# An antibody Fv on the surface of PH0637

The binder covers a patch of helices and adjoining loops on UPF0111 protein PH0637 from Pyrococcus horikoshii. This surface is largely polar and rich in acidic side chains, with a few basic and hydrophobic residues among them.

Target sequence: MIKMQVWKKLFAKSPFKPLIRHAEVVVQTVETLEKALDSWARGDYENMKEYAKKVDDLEDIADKIKSELRDSITSKLLMPVQRTDILEYLHMQDKIADAAEDTAKWLLIKRNLDSIPNDIKDIILKMGKESIKAAKLVYEAIKQLDNVLESGFAEKEIKKEYKIIKQIEEVESKIDGLDSKLMEIVFTSELDWKDGLYILNIARTLSNISDKAKDTAERIRVLMNK

Starting Fv: VH: QVQLVQSGAEVKKPGASVKVSCETSGYTFTRYGISWVRQAPGHGLEWMGWISAYNGRTNYAQKLQGRVTMTTDTSTSTAYMELRSLRSDDTAVYYCARTSYLPGDWVRFDYWGQGTLVTVSS VL: DIQMTQSPSSVSASVGDRVTITCRASQGIYSYLAWFQHKPGKAPKLLIYKASTLESGVPSRFSGSGSGTDFTLTISSLQPEDFATYYCQQYNTFPYTFGQGTRLEIK

Modelled complex:
């Protein structure tokens, strides 16, 4: 209560506002990745390349925001949550943008996708849509954490937070199922070895988006215990 | 309201070329691909190739490689198929068909042209 | 190239009959299979896509099933307008090959 009042005066009302600002850029990054994936599936290399560059630019912005926040937070400040917990959250949330950039880099490697069967392209797109959904839910989760704080940890607001966290876990589980299905197709088909490697690496980077979204959601549980 | 209207029947001699047009209306031309399918008398449907109206990328049936060229003109929403070095076994009805390439509807041949009879005879 | 093999090559049936046509792919195509109806002098008509999804405006007596390599088109109660040639087509991998066709004739 008292530490919370001091924190609001020092950090514009909430210690979570900077994390929400970072999350906004992370969402923009993954939304731009969705446009790159859609262009990729259509075989539109030039538009995919343009969106992939925007993903890289947005990931750089997210990384700069992370560095500024890390540099501005010191162990001497009186905070309602521990500095290390905020920094661990920020690290995990930033890794979502890193994974999106990794996906974009892999998309750039192959100019002609005619050798890639449609079932593989469809599974990759489904994984992409679910991974982007997971990242957007992380944004909602950090915003809801601010509501939990503003309400003085009201039980109703905590229940809303756990509902969002559960949704993130469900999306991650769905992506794991899609990844397993894709693995089976790649290893049991007559797909060229290089195309198989290309597809599996795209799938891994998409799975990393949802894995980091889940990891970020677990850090929200830590932040709530204060 | 989606329509694909093809050019009229043609009679050609062996060794000549034919260019069939497929004028589209009622939809956004660049959001779909166009496939070309033919049927020789007494035979089944044969896929000849595909072109993306979005970026002009093509994929041709192997047996037609080197003899077929597919193009689009986005200003007129028209697809073209040119078949060169015609032989008598190229006598067929030639169809254009719209293909979706959105996820889940990647290749759905939902609207077809009326067909163009090309007769190759000496 | 993925070969598509239809069975039977032809079938004679009466109005009201149940007719089943099969299609086999030479390798897995998942659910990326379409069924077409083709009548002389007309363009082919899409009946079913994604193995089992009925195209808009197609009567519910038509149904499709299967995945992987083995697929089935069923007409539950044959109507006079259903006498035609039916084609399957795979669209998972270029080239998007057709089956050889099944002619459905009046008994």

All structures and changes in binding here are computed predictions, with nothing measured in a laboratory. Each step mutates the template, the best design so far. Binder residues are marked heavy or light, and all others belong to the target. Numbering runs sequentially along each chain and follows no antibody scheme.

## The loops around target N118 and D119

Light Y30 in CDR-L1 rests against target D119 and I185, heavy V107 in CDR-H3 grazes N118, and heavy R31 in CDR-H1 has no lasting contact. Does heavy R31D + heavy V107E + light Y30S loosen the binder's hold?

No, the predicted hold becomes firmer, and this variant becomes the template. Light S30 gives up I185 but hydrogen-bonds to D119, while neither heavy mutation adds a contact. A small hydroxyl suits a carboxylate and may explain the gain, though the three mutations are not tested separately.

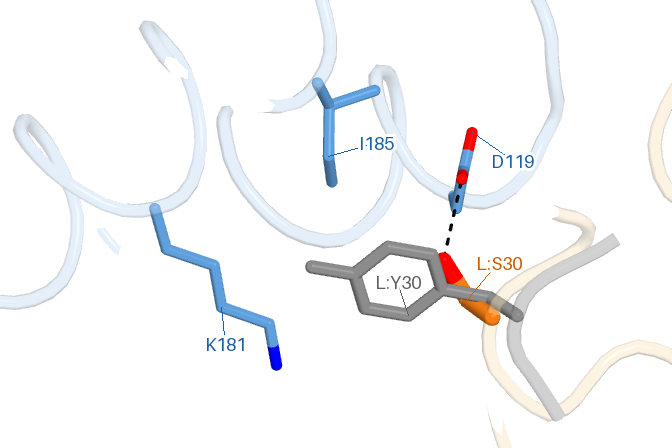
Light Y30S is shown with the old side chain gray, the new one orange, and target D119, K181 and I185 blue. Throughout, dashed lines are the polar contacts of just the one model drawn; the text counts only contacts that most of the models share.

In CDR-H3, heavy P103 lies against target L125 and heavy E107 skims N118. Is the heavy P103F + heavy E107V variant going to bind worse?

No, it is predicted to bind about equally, so the template stays. Heavy F103 reaches A41 as well as L125, but heavy W106 loses A41. One hydrophobic contact may simply replace another.

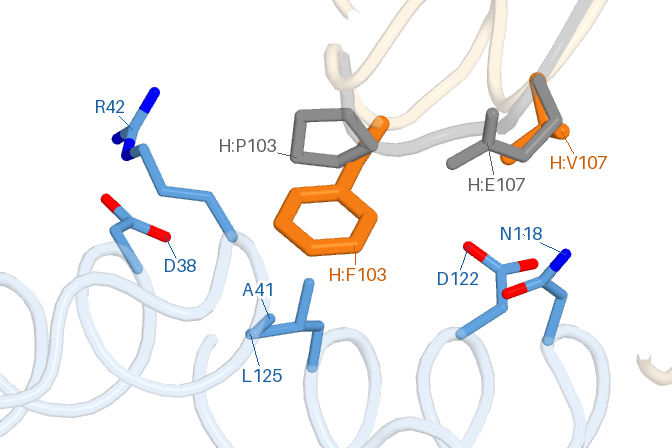
Heavy P103F + heavy E107V are shown near target A41, N118 and L125.

Heavy W106 sits against target A41, N118, K121 and D122. Light Y32 covers N118, D119 and D122, hydrogen-bonding to the last, and light N92 in CDR-L3 hydrogen-bonds to N118 and D119, including their backbone. Does heavy W106N + light Y32N + light N92Q enhance affinity over the template?

No, predicted affinity is greatly diminished, and the mutations are dropped. The binder can no longer be placed reliably. Removing two aromatic rings and lengthening a closely fitted amide plausibly dismantles the centre of the interface, but each mutation's share is unknown.

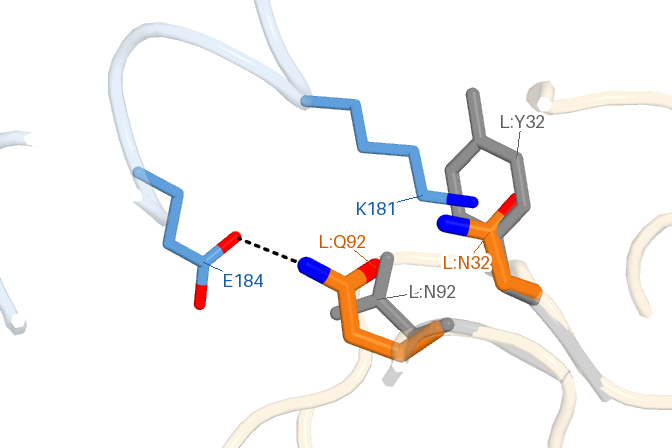
Light N92Q + light Y32N are shown near target K181 and E184, with the template overlaid on the variant's pose.

## CDR-H3 and the surrounding rim

Heavy L102 makes no consistent contact, and heavy E107 only brushes target N118. Does heavy L102Y + heavy E107V reduce affinity?

No, computed affinity seems steady, and the template is kept. Heavy Y102 leans on R42 while heavy W106 loses A41, so the changes may offset each other.

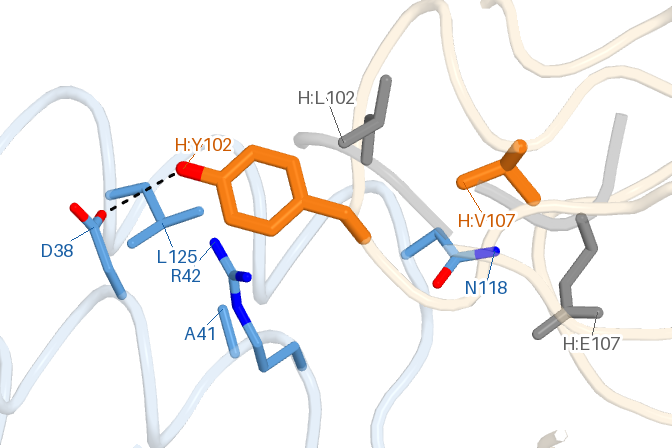
Heavy L102Y + heavy E107V appear beside target A41, R42 and N118.

Light F94 in CDR-L3 rests on target D114, light G28 in CDR-L1 has no stable partner, and heavy E107 still skims N118. What happens to binding with heavy E107Y + light G28S + light F94Y?

Binding probably improves, according to the prediction, and all three mutations enter the template. Heavy Y107 settles against N118, light Y94 keeps D114, and light S28 remains unengaged. Fuller packing at N118 or one less negative charge near an acidic surface could help, but neither is isolated.

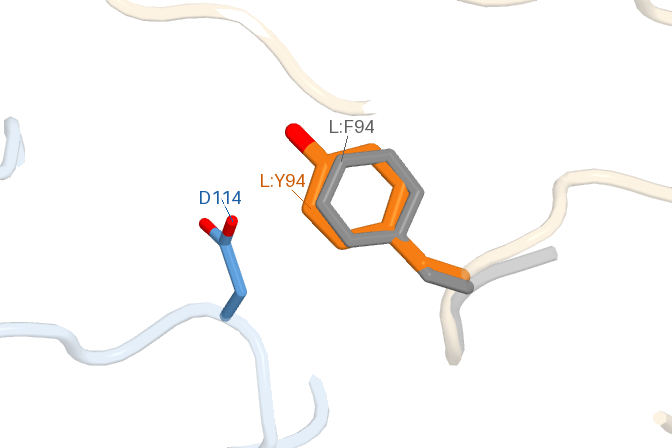
Light F94Y is drawn beside target D114.

Heavy Y107 now lies against target N118, whereas heavy D31 and light S31 have no regular contacts. Does heavy D31E + heavy Y107V + light S31R weaken the hold on the target?

Yes, the modelled hold is reduced, and the template stands. Heavy V107 only grazes N118, and neither position 31 gains a partner. Heavy W106 loses its contacts with A41 and D122, including a hydrogen bond. That disturbance is a plausible cause, though which mutation produces it is unclear.

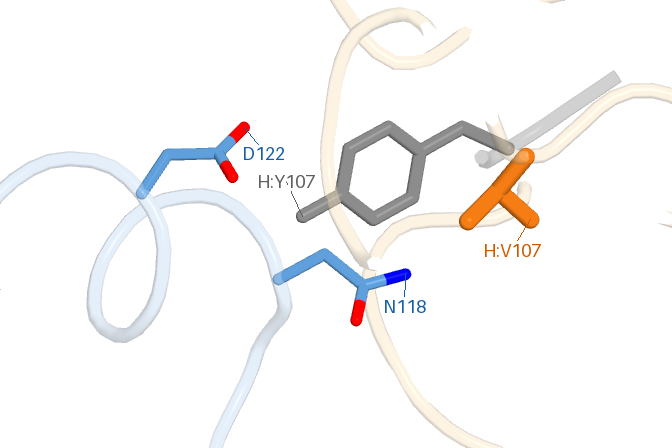
Heavy Y107V is shown with target N118 and D122.

## CDR-L1 and the acidic residues

Light Q27 just reaches target E190, while light Y32 spans N118, D119 and D122. Is the light Q27H + light Y32H variant going to bind worse?

No, about equally in the prediction, and it is not adopted. Light H27 gains packing and a hydrogen bond at E190. Light H32 keeps N118, D119 and the hydrogen bond to D122, but loses its packing there, and light S30 loses its bond to D119. Histidine, another polar ring, seems able to do much of the tyrosine's job.

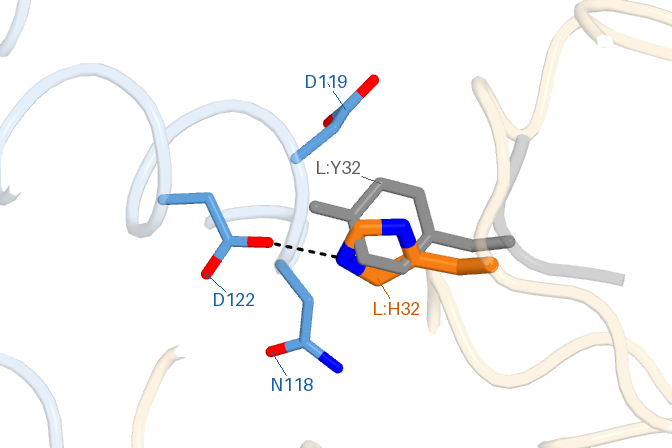
Light Y32H appears with target N118, D119 and D122.

## The heavy loops

Heavy G33 in CDR-H1 and heavy S52 in CDR-H2 have no persistent contacts, while heavy Y107 rests on target N118. Does heavy G33A + heavy S52N + heavy Y107V show enhanced affinity over the template?

No, expected affinity is comparable, and the template is unchanged. Heavy A33 stays unengaged, heavy N52 brushes R42, and heavy V107 grazes N118. Heavy P103 gains D38, while light Y94 loses D114 and light Y96 loses its hydrogen bond to N118. The contacts do not readily explain the level result.

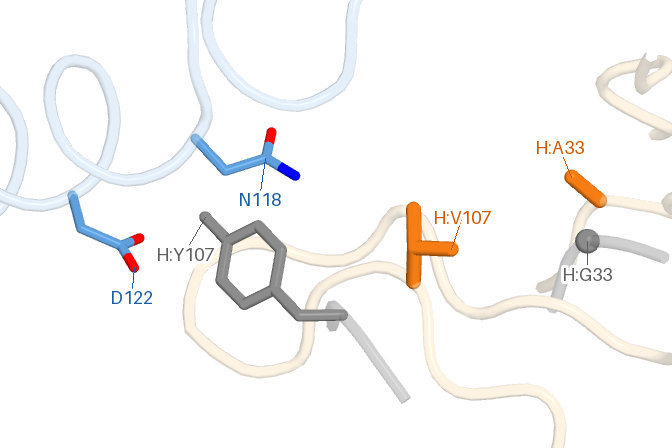
Heavy Y107V + heavy G33A are drawn with target N118 and D122.

## The light loops and target P117, D119 and I185

Light T93 in CDR-L3 scarcely reaches target P117, and heavy Y107 still lies against N118. Does heavy Y107V + light T93W reduce affinity?

No, predicted affinity seems to increase slightly, and both mutations are carried forward. Light W93 spreads across P117, S189 and L191, while heavy V107 has no lasting contact. The large ring probably suits the proline and leucine surfaces, although it is not tested alone.

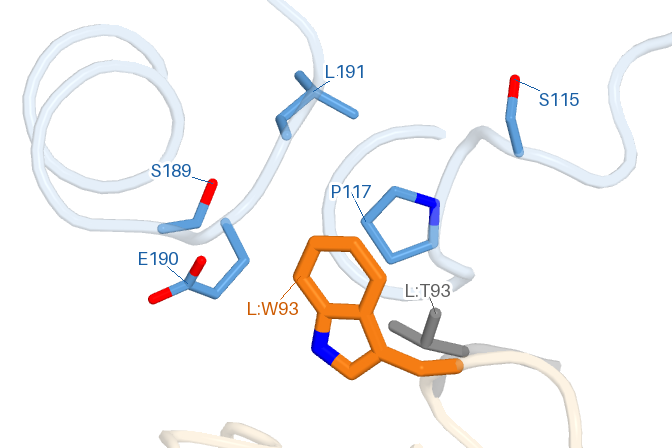
Light T93W is shown among target P117, S189 and L191.

In CDR-L1, light Q27 now rests on target E190, light S30 hydrogen-bonds to D119, and light Y32 covers N118, D119 and D122. What happens to binding with light Q27N + light S30H + light Y32R?

Modelled binding probably deteriorates sharply, and the variant is discarded. No dependable bound arrangement emerges. Arginine might look suited to aspartates, but here charge apparently cannot make up for losing the fitted ring and small hydroxyl together.

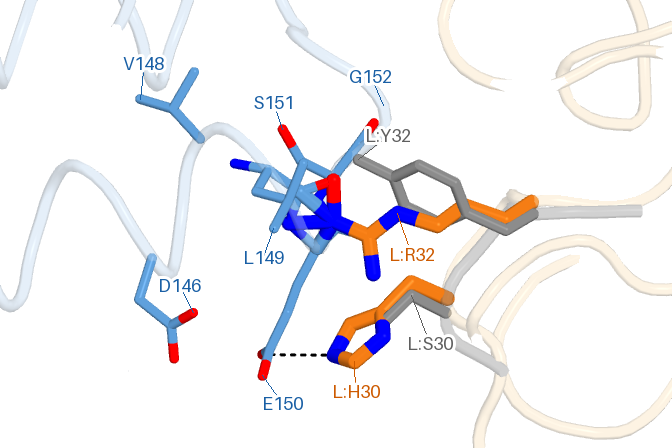
Light Y32R + light S30H are shown near target D146, L149 and E150, with the template overlaid on the variant's pose.

Heavy L102 brushes target R42, light S28 has no steady partner, and light W93 covers P117, S189 and L191. Does heavy L102K + light S28Y + light W93Y loosen the hold?

No, the computed hold becomes firmer, giving a new template. Light Y28 reaches I185, light Y93 keeps only P117, and heavy K102 still just brushes R42. A ring against hydrophobic I185 is a possible source of the gain, and tryptophan's wider coverage appears dispensable in this combination.

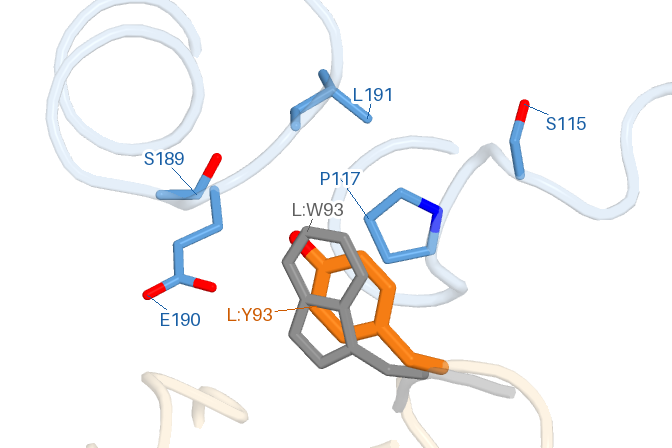
Light W93Y appears with target P117, S189 and L191.

Light Y28 now lies on target I185, heavy K102 skims R42, and light S31 remains unengaged. Is the heavy K102L + light Y28R + light S31D variant going to bind worse?

No, it is expected to bind about equally, and the template stays. Light R28 loses I185 and merely grazes T188, heavy L102 skims R42, and light D31 finds no partner. No new contact clearly compensates, which suggests that the I185 contact is not essential.

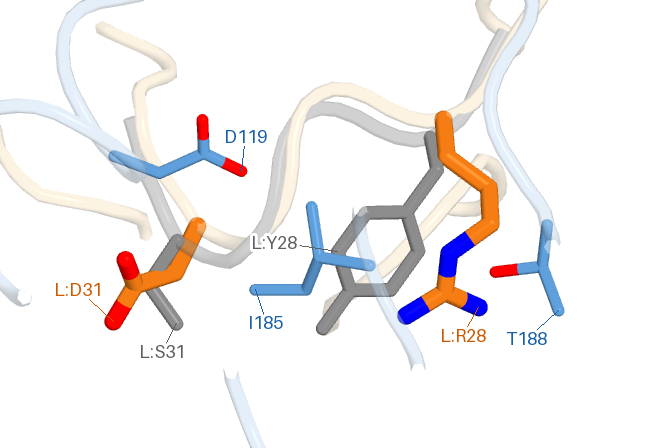
Light Y28R + light S31D are drawn near target D119, I185 and T188.

Light S30 hydrogen-bonds to target D119, with light Y28 on I185 and heavy K102 at the edge of R42. Does heavy K102L + light Y28S + light S30N enhance affinity over the template?

No, predicted affinity is diminished, and the mutations are left behind. Heavy L102 rests on R42, but light S28 loses I185 and light N30 touches D119 without a hydrogen bond. Several heavy contacts also shift, including the loss of A41 from heavy W106. Each light-chain loss is tolerated in an earlier variant, so their combination may be what matters.

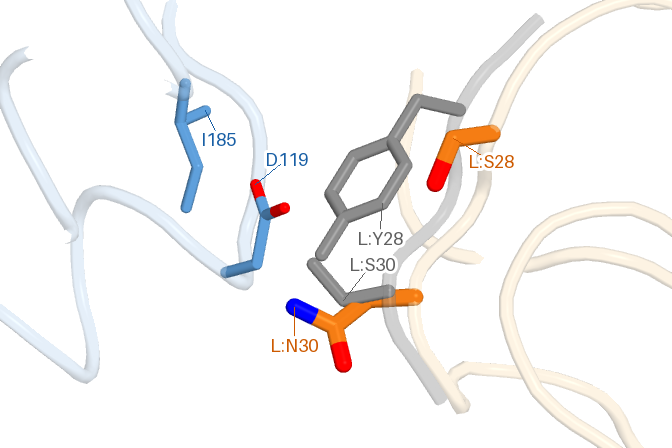
Light S30N + light Y28S are shown with target D119 and I185.

## CDR-H3 at target R42

Heavy Y101 lies against target R42. Does heavy Y101A reduce affinity?

Yes, computed affinity seems to decrease slightly, so tyrosine is retained. Heavy A101 hardly reaches R42, heavy R57 loses G43, and light S30 loses its hydrogen bond to D119. Aromatic rings pack well against arginine, and a new hydrogen bond from heavy Y54 to R42 may cushion the loss.

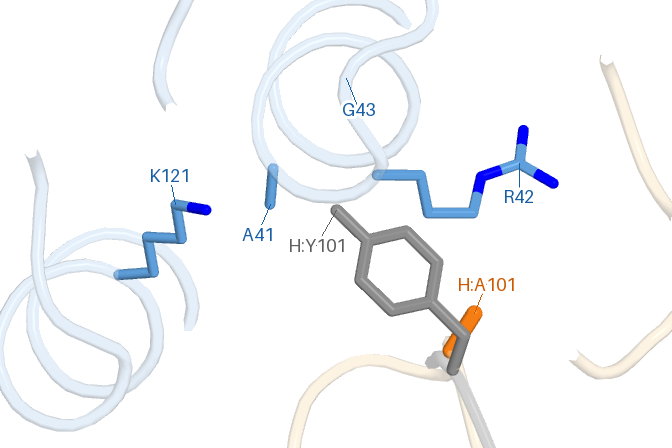
Heavy Y101A appears beside target A41, R42, G43 and K121.

## The whole interface

The best design carries heavy R31D + heavy L102K + light G28Y + light Y30S + light T93Y + light F94Y, with heavy 107 back at its original valine. It is predicted to bind far better than the starting Fv, with a confidently modelled interface.

Final Fv: VH: QVQLVQSGAEVKKPGASVKVSCETSGYTFTDYGISWVRQAPGHGLEWMGWISAYNGRTNYAQKLQGRVTMTTDTSTSTAYMELRSLRSDDTAVYYCARTSYKPGDWVRFDYWGQGTLVTVSS VL: DIQMTQSPSSVSASVGDRVTITCRASQYISSYLAWFQHKPGKAPKLLIYKASTLESGVPSRFSGSGSGTDFTLTISSLQPEDFATYYCQQYNYYPYTFGQGTRLEIK

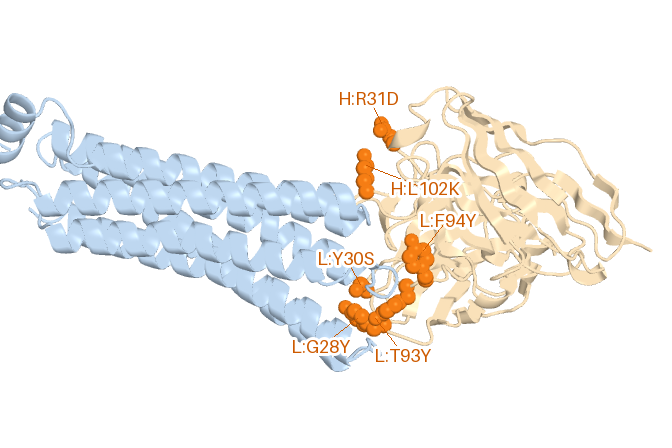
The final complex is shown with the target pale blue, the binder pale orange, and side chains that differ from the start as orange spheres.

The predictions favor a core of aromatic rings and hydrogen bonds around target N118, D119 and D122. Heavy W106 and light Y32 supply rings that can also donate hydrogen bonds, light N92 a short amide, and light S30 a small hydroxyl. Light Y96 and the backbones of light Y91 and heavy G104 complete the network.

Around this core, they favor aromatic side chains at light 93 against P117, at heavy 101 against R42 and, less certainly, at light 28 against I185. Heavy Y54 hydrogen-bonds to D44 and N47, and heavy R57 forms a salt bridge with D114, though neither is tested by mutation. Heavy 102 and 107 accept varied side chains.

The predictions argue against replacing several core residues together, especially when light 32 loses its ring, and against combinations that pull heavy W106 away from D122. Both variants that put arginine at light 31 or 32 fare worse, so this acidic surface seems to reward fitted rings and well-placed hydrogen bonds more reliably than added positive charge.